# Minibinder mutations along a strand of a Trichinella MSP domain-containing protein

The binder covers an exposed β-strand and its flanking surfaces on an MSP domain-containing protein from Trichinella. The site combines backbone groups available for strand pairing with a hydrophobic patch and a largely acidic rim.

Target sequence: MDEEVIETIPDKEIIIFGERSQTVQAELTIKNICKDRIAYKIRCSSFKISISPKIGILEPEQSCKITLTRNPVENEESAKLLIMVLKIDNSQTNPTMVWATSEKLPYRKRLKIMLEEE

Starting binder, 94 residues: DDDDDDSTISFFFSLKEGDIRERGSIQVNLKEIKKLSPSEIREFLERQLEDQIKELKEELDEGDPESRRFIKKMEKRLKRLLKKIERYLFRRLQ

Predicted structure:
Amino acid sequence: MDEEVIETIPDKEIIIFGERSQTVQAELTIKNICKDRIAYKIRCSSFKISISPKIGILEPEQSCKITLTRNPVENEESAKLLIMVLKIDNSQTNPTMVWATSEKLPYRKRLKIMLEEE
Amino acid sequence: DDDDDDSTISFFFSLKEGDIRERGSIQVNLKEIKKLSPSEIREFLERQLEDQIKELKEELDEGDPESRRFIKKMEKRLKRLLKKIERYLFRRLQ
Repeated sequence: MDEEVIETIPDKEIIIFGERSQTVQAELTIKNICKDRIAYKIRCSSFKISISPKIGILEPEQSCKITLTRNPVENEESAKLLIMVLKIDNSQTNPTMVWATSEKLPYRKRLKIMLEEE
Repeated sequence: DDDDDDSTISFFFSLKEGDIRERGSIQVNLKEIKKLSPSEIREFLERQLEDQIKELKEELDEGDPESRRFIKKMEKRLKRLLKKIERYLFRRLQ
């Protein structure tokens, strides 16, 4: 019985409109919907998309806003966003150490990012 | 279940004309949008843009001819963006 660990808004696709020579920002909200504290780490398949914050800890029911910044692109039409999550205990307070030392398999959630011209 | 479609997608845009920047987002629930006809989807999108244009008019002095020109240019760009969002939604819902 697999229970979801996080909720995201949006939960499927992020579509970014803007001139390809410009920088455009988008937002993603993530929420810890499980009873444990979690550590998250976010990666993107495109190096033109910056993520802030890309790592952190959420208490149960805590939400956080993730800013995605699309830097100038030439030919990219899409990218994939990967959110990795580990459940942690109360002694674990440094997310960098959690991800550097954990041997657990993380929960993974994927979203699609579409890059559209203005 | 892939057909559940209680999923959300978000459109983000940023339009700059001179010193004026219009940023915005539109969030769509796929289950709800599938219930709408093509004309109802267009009306939904147009209402989103009307709010953006209203805010722009409140920020600028409408008595100033230069400000009215910028508003008209930005309105045209926003309407073009709306058509692209509409096309994306129609492709997505196929």

The binder's first strand pairs with the target backbone between D11 and F17, while its third helix lies across target E13, I15, F17 and the C-terminal segment. All structures and all shifts in binding described here come from computation, with no experimental confirmation. Each variant is built on the running best, initially the starting design, and compared with it.

## The paired strand and the helix beside it

S10->I ranks worse than the starting design. Binder S10, in the first strand, rests against target P10 and forms backbone hydrogen bonds with E13 and I15. The variant cannot be placed reliably on the target. Isoleucine generally suits strands, so its branched side chain may simply be too bulky here.

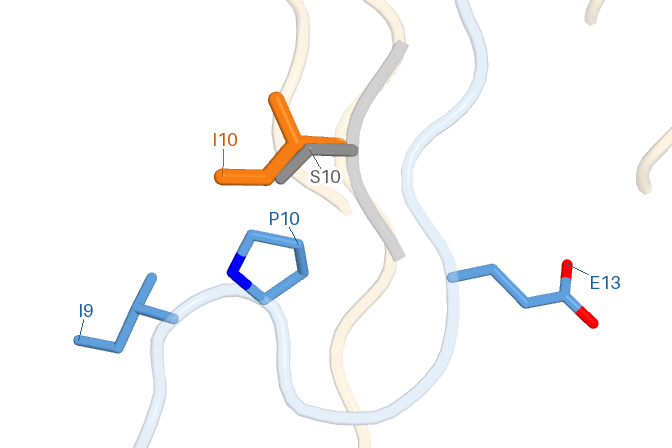
Binder S10->I near target I9, P10 and E13, with the old side chain gray, the new one orange and target residues blue. Here and below, any dashes link polar atoms that lie close in one sampled model; the text counts only contacts that most of the models share.

With S14->L + R77->L, computed binding goes down. Strand residue S14 originally contacts target V24, whereas leucine only grazes F17, Q22, T23 and E118. In the third helix, replacing R77 removes salt bridges to target E19 and E118. Binder Y88 and R91 gain contacts with target E116, but these apparently do not make up for the losses.

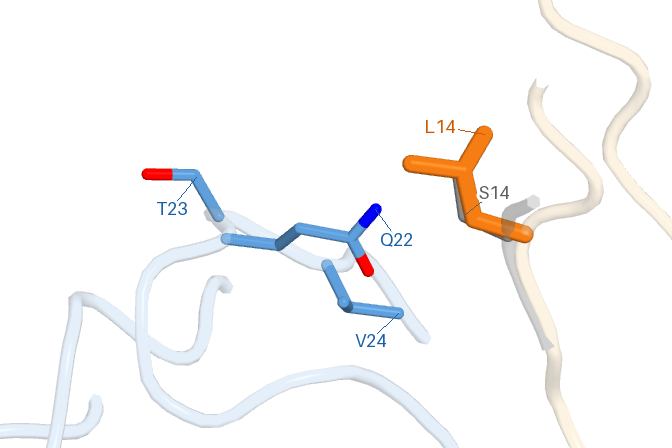
Binder S14->L beside target Q22, T23 and V24.

T8->V + F12->N comes out behind in the prediction. Both positions pair with the target backbone, and T8 also forms side-chain hydrogen bonds with target D11, while F12 lies against target I14, A26 and E27. No dependable complex emerges. Valine lacks the hydroxyl and asparagine the hydrophobic ring, so either loss could be responsible.

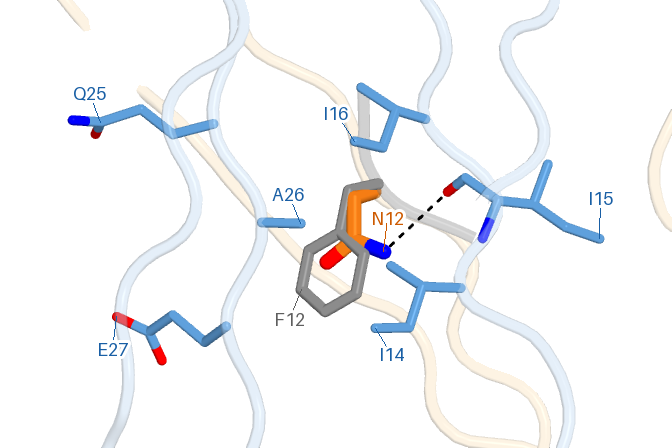
Binder F12->N among target I14, I15, I16, Q25, A26 and E27.

S10->D + L15->A is far less likely to bind, by the model. In the running best, these strand positions touch target P10 and E118, respectively; the variant's placement is uncertain. Aspartate is a poor strand former and adds negative charge near an acidic surface, which may compound the shortening of L15.

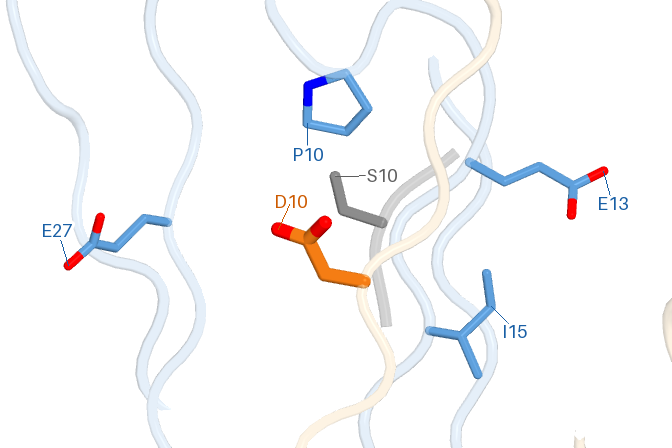
Binder S10->D, overlaid on the earlier design's pose, with target P10, E13, I15 and E27.

F12->T + Y88->H ranks worse. Besides removing the F12 ring from the strand, it alters helix residue Y88, which hydrogen-bonds to target E13 and covers I15 and M114. The model settles on no clear arrangement, plausibly because both replacements offer less hydrophobic surface.

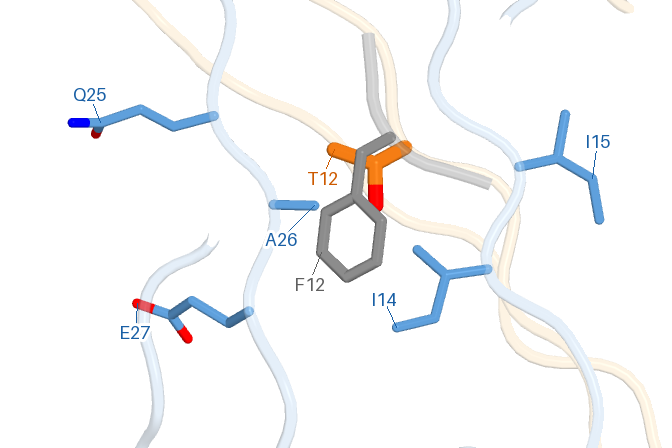
Binder F12->T facing target I14, I15, Q25, A26 and E27.

For S7->Y + Y88->R, computed binding drops sharply. Binder S7 sits in the loop before the first strand, against target K12. Arginine at 88 could in principle pair with nearby glutamates, but it lacks the aromatic ring that covers target I15 and M114. Without a trustworthy pose, that loss cannot be separated from the added bulk at position 7.

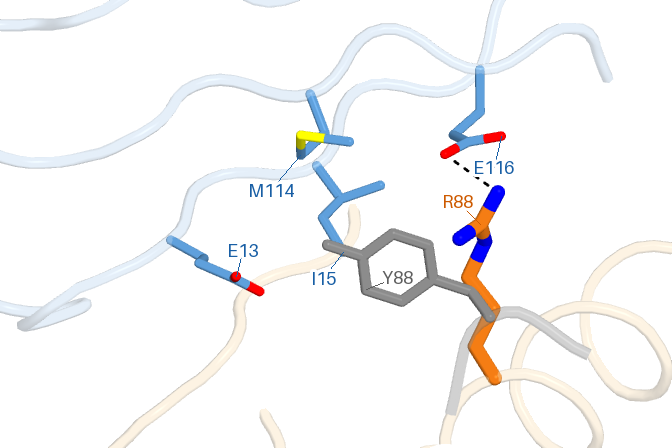
Binder Y88->R near target E13, I15, M114 and E116.

F11->Y + R77->G falls far behind in the prediction. Strand residue F11 normally meets target I15 and F17, a nonpolar setting where an added hydroxyl may be costly to bury. Glycine at 77 cannot form the arginine's salt bridges and tends to destabilize helices. These explanations remain tentative because the variant has no well-defined bound position.

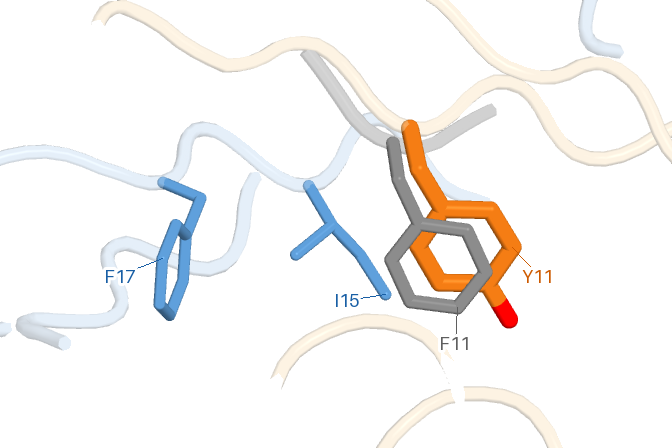
Binder F11->Y against target I15 and F17.

I9->T + S14->W ranks far worse. Binder I9 lies against target E13 and I15, and S14 meets target V24 farther along the strand. The new contacts cannot be assigned with confidence. Threonine may give up useful nonpolar surface, while tryptophan may crowd a space that accommodates serine.

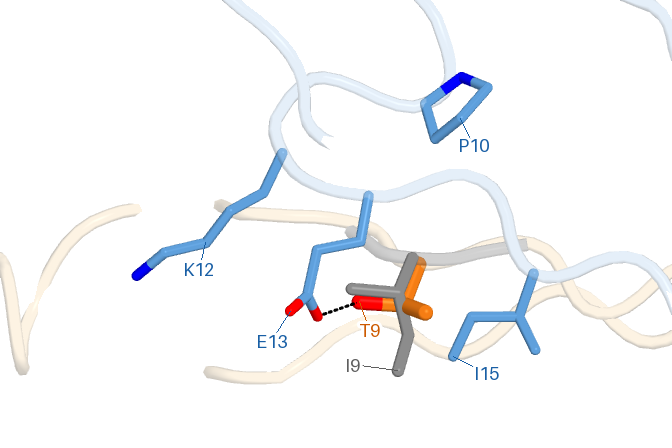
Binder I9->T with target P10, K12, E13 and I15.

## The surface around target P10

S10->A + Q27->L comes out ahead in the prediction and becomes the running best. Alanine keeps the serine's contact with target P10 and its backbone bonds to E13 and I15. On the binder's second strand, Q27 only brushes target I9, whereas leucine settles against both I9 and P10. A better nonpolar match is a reasonable inference, although neither mutation is tested alone.

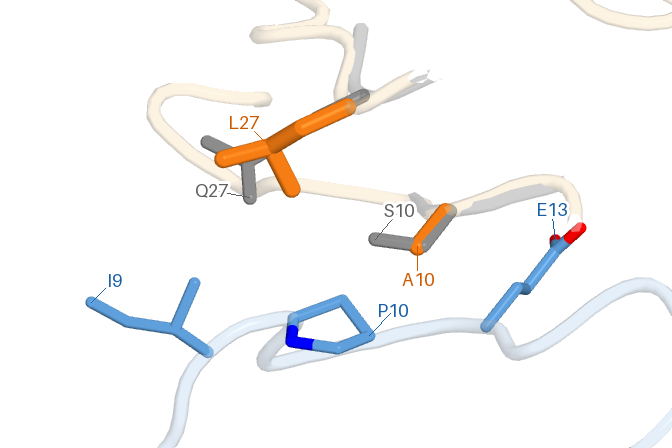
Binder S10->A + Q27->L beside target I9, P10 and E13.

## The N-terminal loop and the charged rim

D5->P + L82->I raises computed binding, and both mutations are carried forward. Loop residue 5 gives up a marginal contact with target K12, and helix residue 82 has no stable target contact before or after. Binder R92 no longer sits close to the like-charged target K12, but binder D6 now approaches the like-charged target E7. The contacts do not clearly explain the gain; a stiffer, less acidic loop is one possibility.

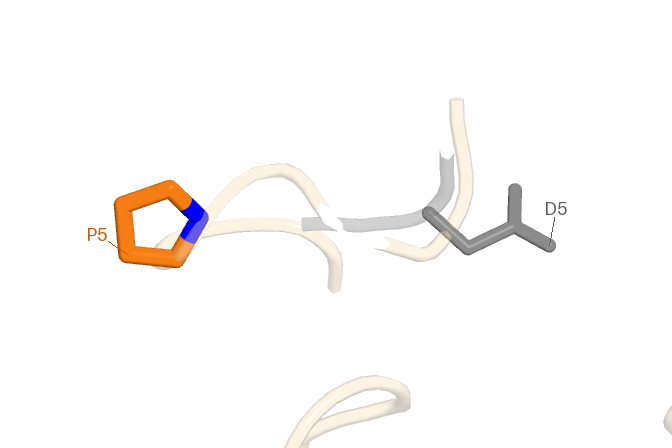
Binder D5->P, with the old binder overlaid on the new pose and no target residue near enough to draw.

R91->K + R92->Y ranks worse than the running best. Near the end of the third helix, position 91 loses a faint contact with target E116. Tyrosine at 92 touches target K12 and E13 but replaces the salt bridge to E13 with a hydrogen bond. The charge pair may be worth more than the added packing.

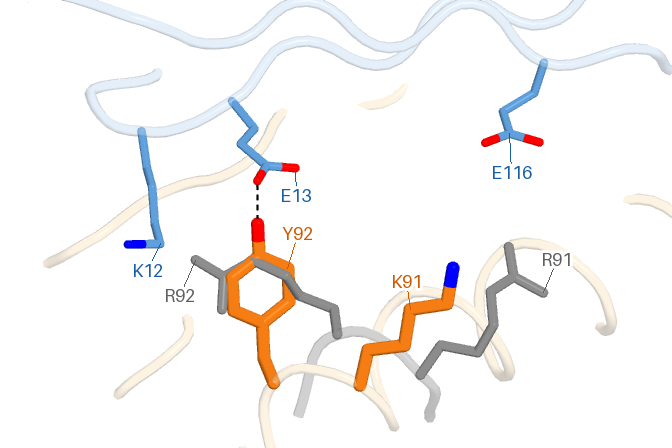
Binder R91->K + R92->Y near target K12, E13 and E116.

By the model, S7->R + I9->Y is much less likely to bind. The original loop serine touches target K12, and the strand isoleucine meets target E13 and I15. The variant docks in no reliable way. Arginine could be repelled by the target lysine, and tyrosine could fit poorly in the isoleucine's space.

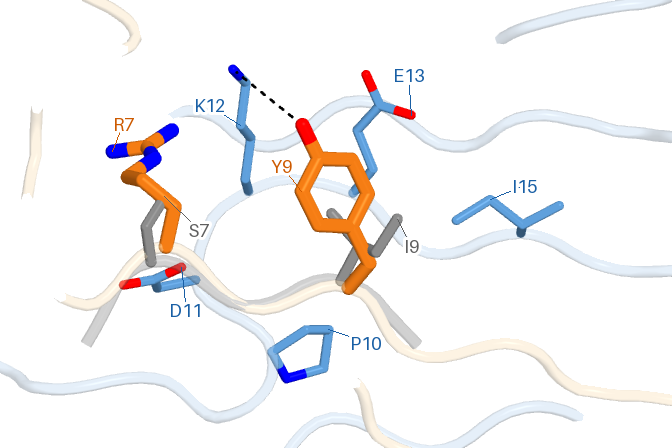
Binder S7->R + I9->Y along target P10, D11, K12, E13 and I15.

D6->K ranks better and joins the running best. The loop aspartate sits near target E7, a like charge, whereas lysine makes glancing contact with target E4 and D11. Binder T8 loses some hydrogen bonding to target D11 but retains its backbone pairing. Since no salt bridge appears, the benefit probably reflects a better overall charge match with the acidic rim.

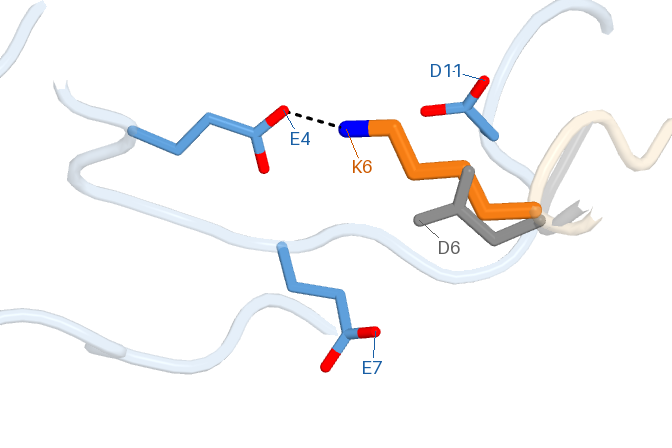
Binder D6->K near target E4, E7 and D11.

## The two faces of the shared sheet

S39->E + Y88->H sends computed binding far down. Position 39, in the second helix, makes no lasting target contact with either side chain. Histidine at 88 preserves the hydrogen bond to target E13 and the contact with I15, but loses M114 and E116, both of which tyrosine reaches in the running best. That reduced coverage is the likeliest cause, though the added negative charge may contribute.

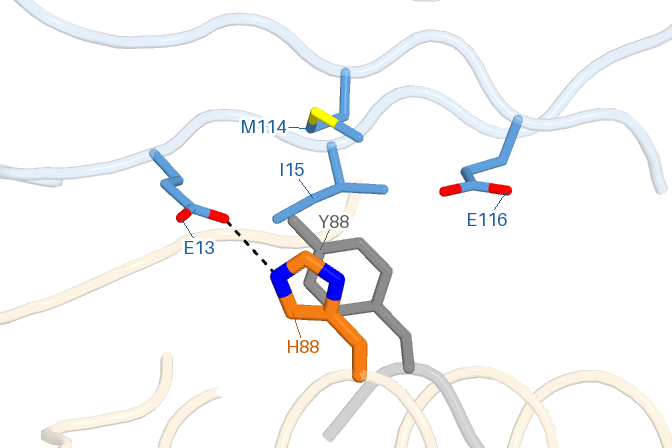
Binder Y88->H with target E13, I15, M114 and E116.

G24->K comes out behind in the prediction. Neither residue at this second-strand position engages the target consistently, so the effect appears indirect. Binder R23 gains contact with target Q25, but S14 loses both its packing against target V24 and a backbone bond to F17 present in the running best. The salt bridge from binder R77 to target E19 also disappears. A long side chain in place of glycine may shift the sheet.

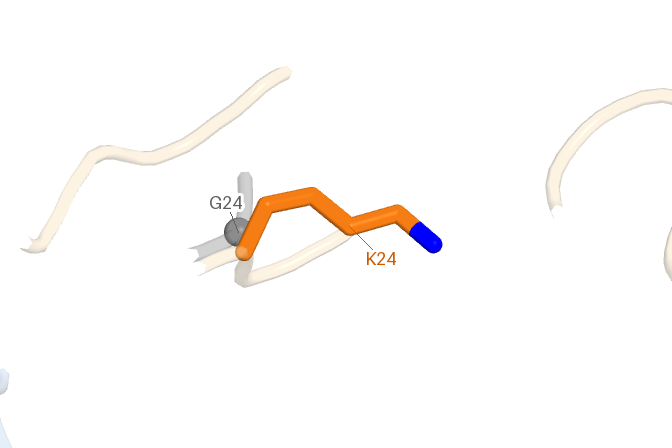
Binder G24->K, with no target residue close enough to show.

L81->I + I85->V ranks far worse. Both original helix residues press against target F17. Valine at 85 keeps that contact, but isoleucine at 81 leaves the ring and only skims target E118, while binder S14 loses its hold on target F17 and V24. These β-branched side chains probably enclose F17 less well, despite remaining hydrophobic.

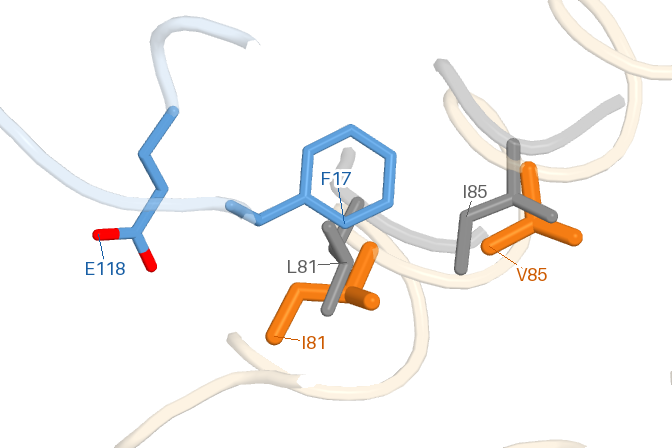
Binder L81->I + I85->V around target F17 and E118.

F12->M makes the design far less likely to bind, by the model. Methionine retains the phenylalanine's contacts with target I14, A26 and E27 and its backbone bonds to I15 and F17. Elsewhere, binder S14 disengages from target F17 and V24, and R77 loses its salt bridge to target E19. The local contacts do not explain so large a drop, but a flat, rigid ring may seat the strand better than a flexible chain.

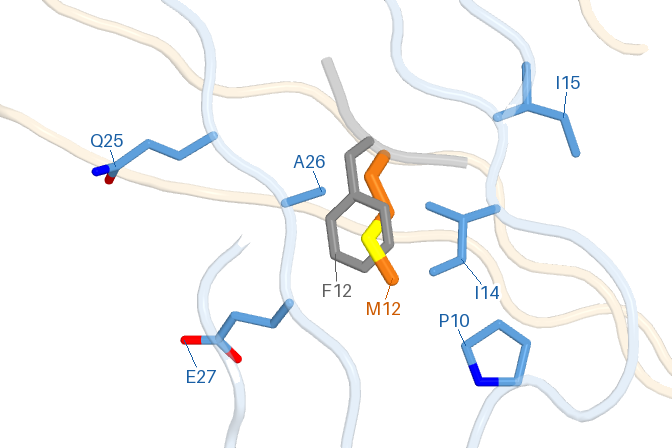
Binder F12->M among target P10, I14, I15, Q25, A26 and E27.

With F12->T + L81->I, computed binding falls steeply. Threonine maintains the backbone pairing and touches target A26, but no longer reaches I14 or E27. Binder I81 contacts target F17 and E118 here, while S14 and R77 again lose their links to target F17, V24 and E19. The result fits a need for the ring at position 12, although the helix mutation may share the cost.

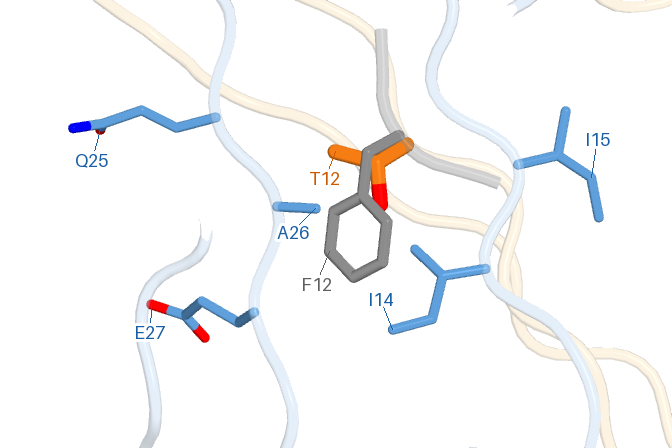
Binder F12->T beside target I14, I15, Q25, A26 and E27.

## The complete interface

The best design overall carries D5->P + D6->K + S10->A + Q27->L + L82->I. It ranks far better than the starting design, and its interface is predicted with confidence.

Final binder: DDDDPKSTIAFFFSLKEGDIRERGSILVNLKEIKKLSPSEIREFLERQLEDQIKELKEELDEGDPESRRFIKKMEKRLKRLIKKIERYLFRRLQ

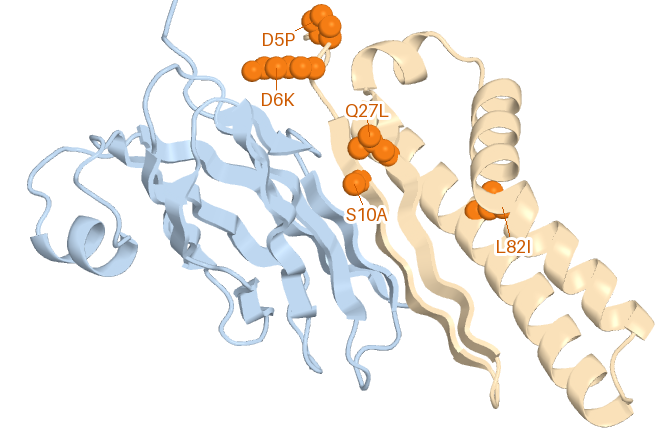
The final complex, with the target pale blue, the binder pale orange and side chains that differ from the start shown as orange spheres.

The predictions favor a binder whose strand, through positions 8, 10, 12 and 14, pairs with the target backbone from D11 to F17. On one face, binder I9 and F11 cover target I15, while F11, L81, K84 and I85 surround target F17. On the other, binder F12 lies over target I14, A26 and E27. The case for phenylalanine there is the most direct, since even methionine alone ranks far worse. A small residue at binder position 10, together with leucine at 27, suits the surface around target P10.

At the rim, the predictions favor tyrosine at binder position 88, combining a hydrogen bond with broad packing, and arginines at 77 and 92 opposite target E19 and E13. They also prefer lysine to aspartate at position 6. They argue against bulk at positions 7, 10 and 14, lysine in place of G24, acidic side chains near the target's carboxylates, and smaller or more polar replacements in the hydrophobic contacts. Many of these preferences rest on paired mutations, so they are firmer for the combinations than for any one residue.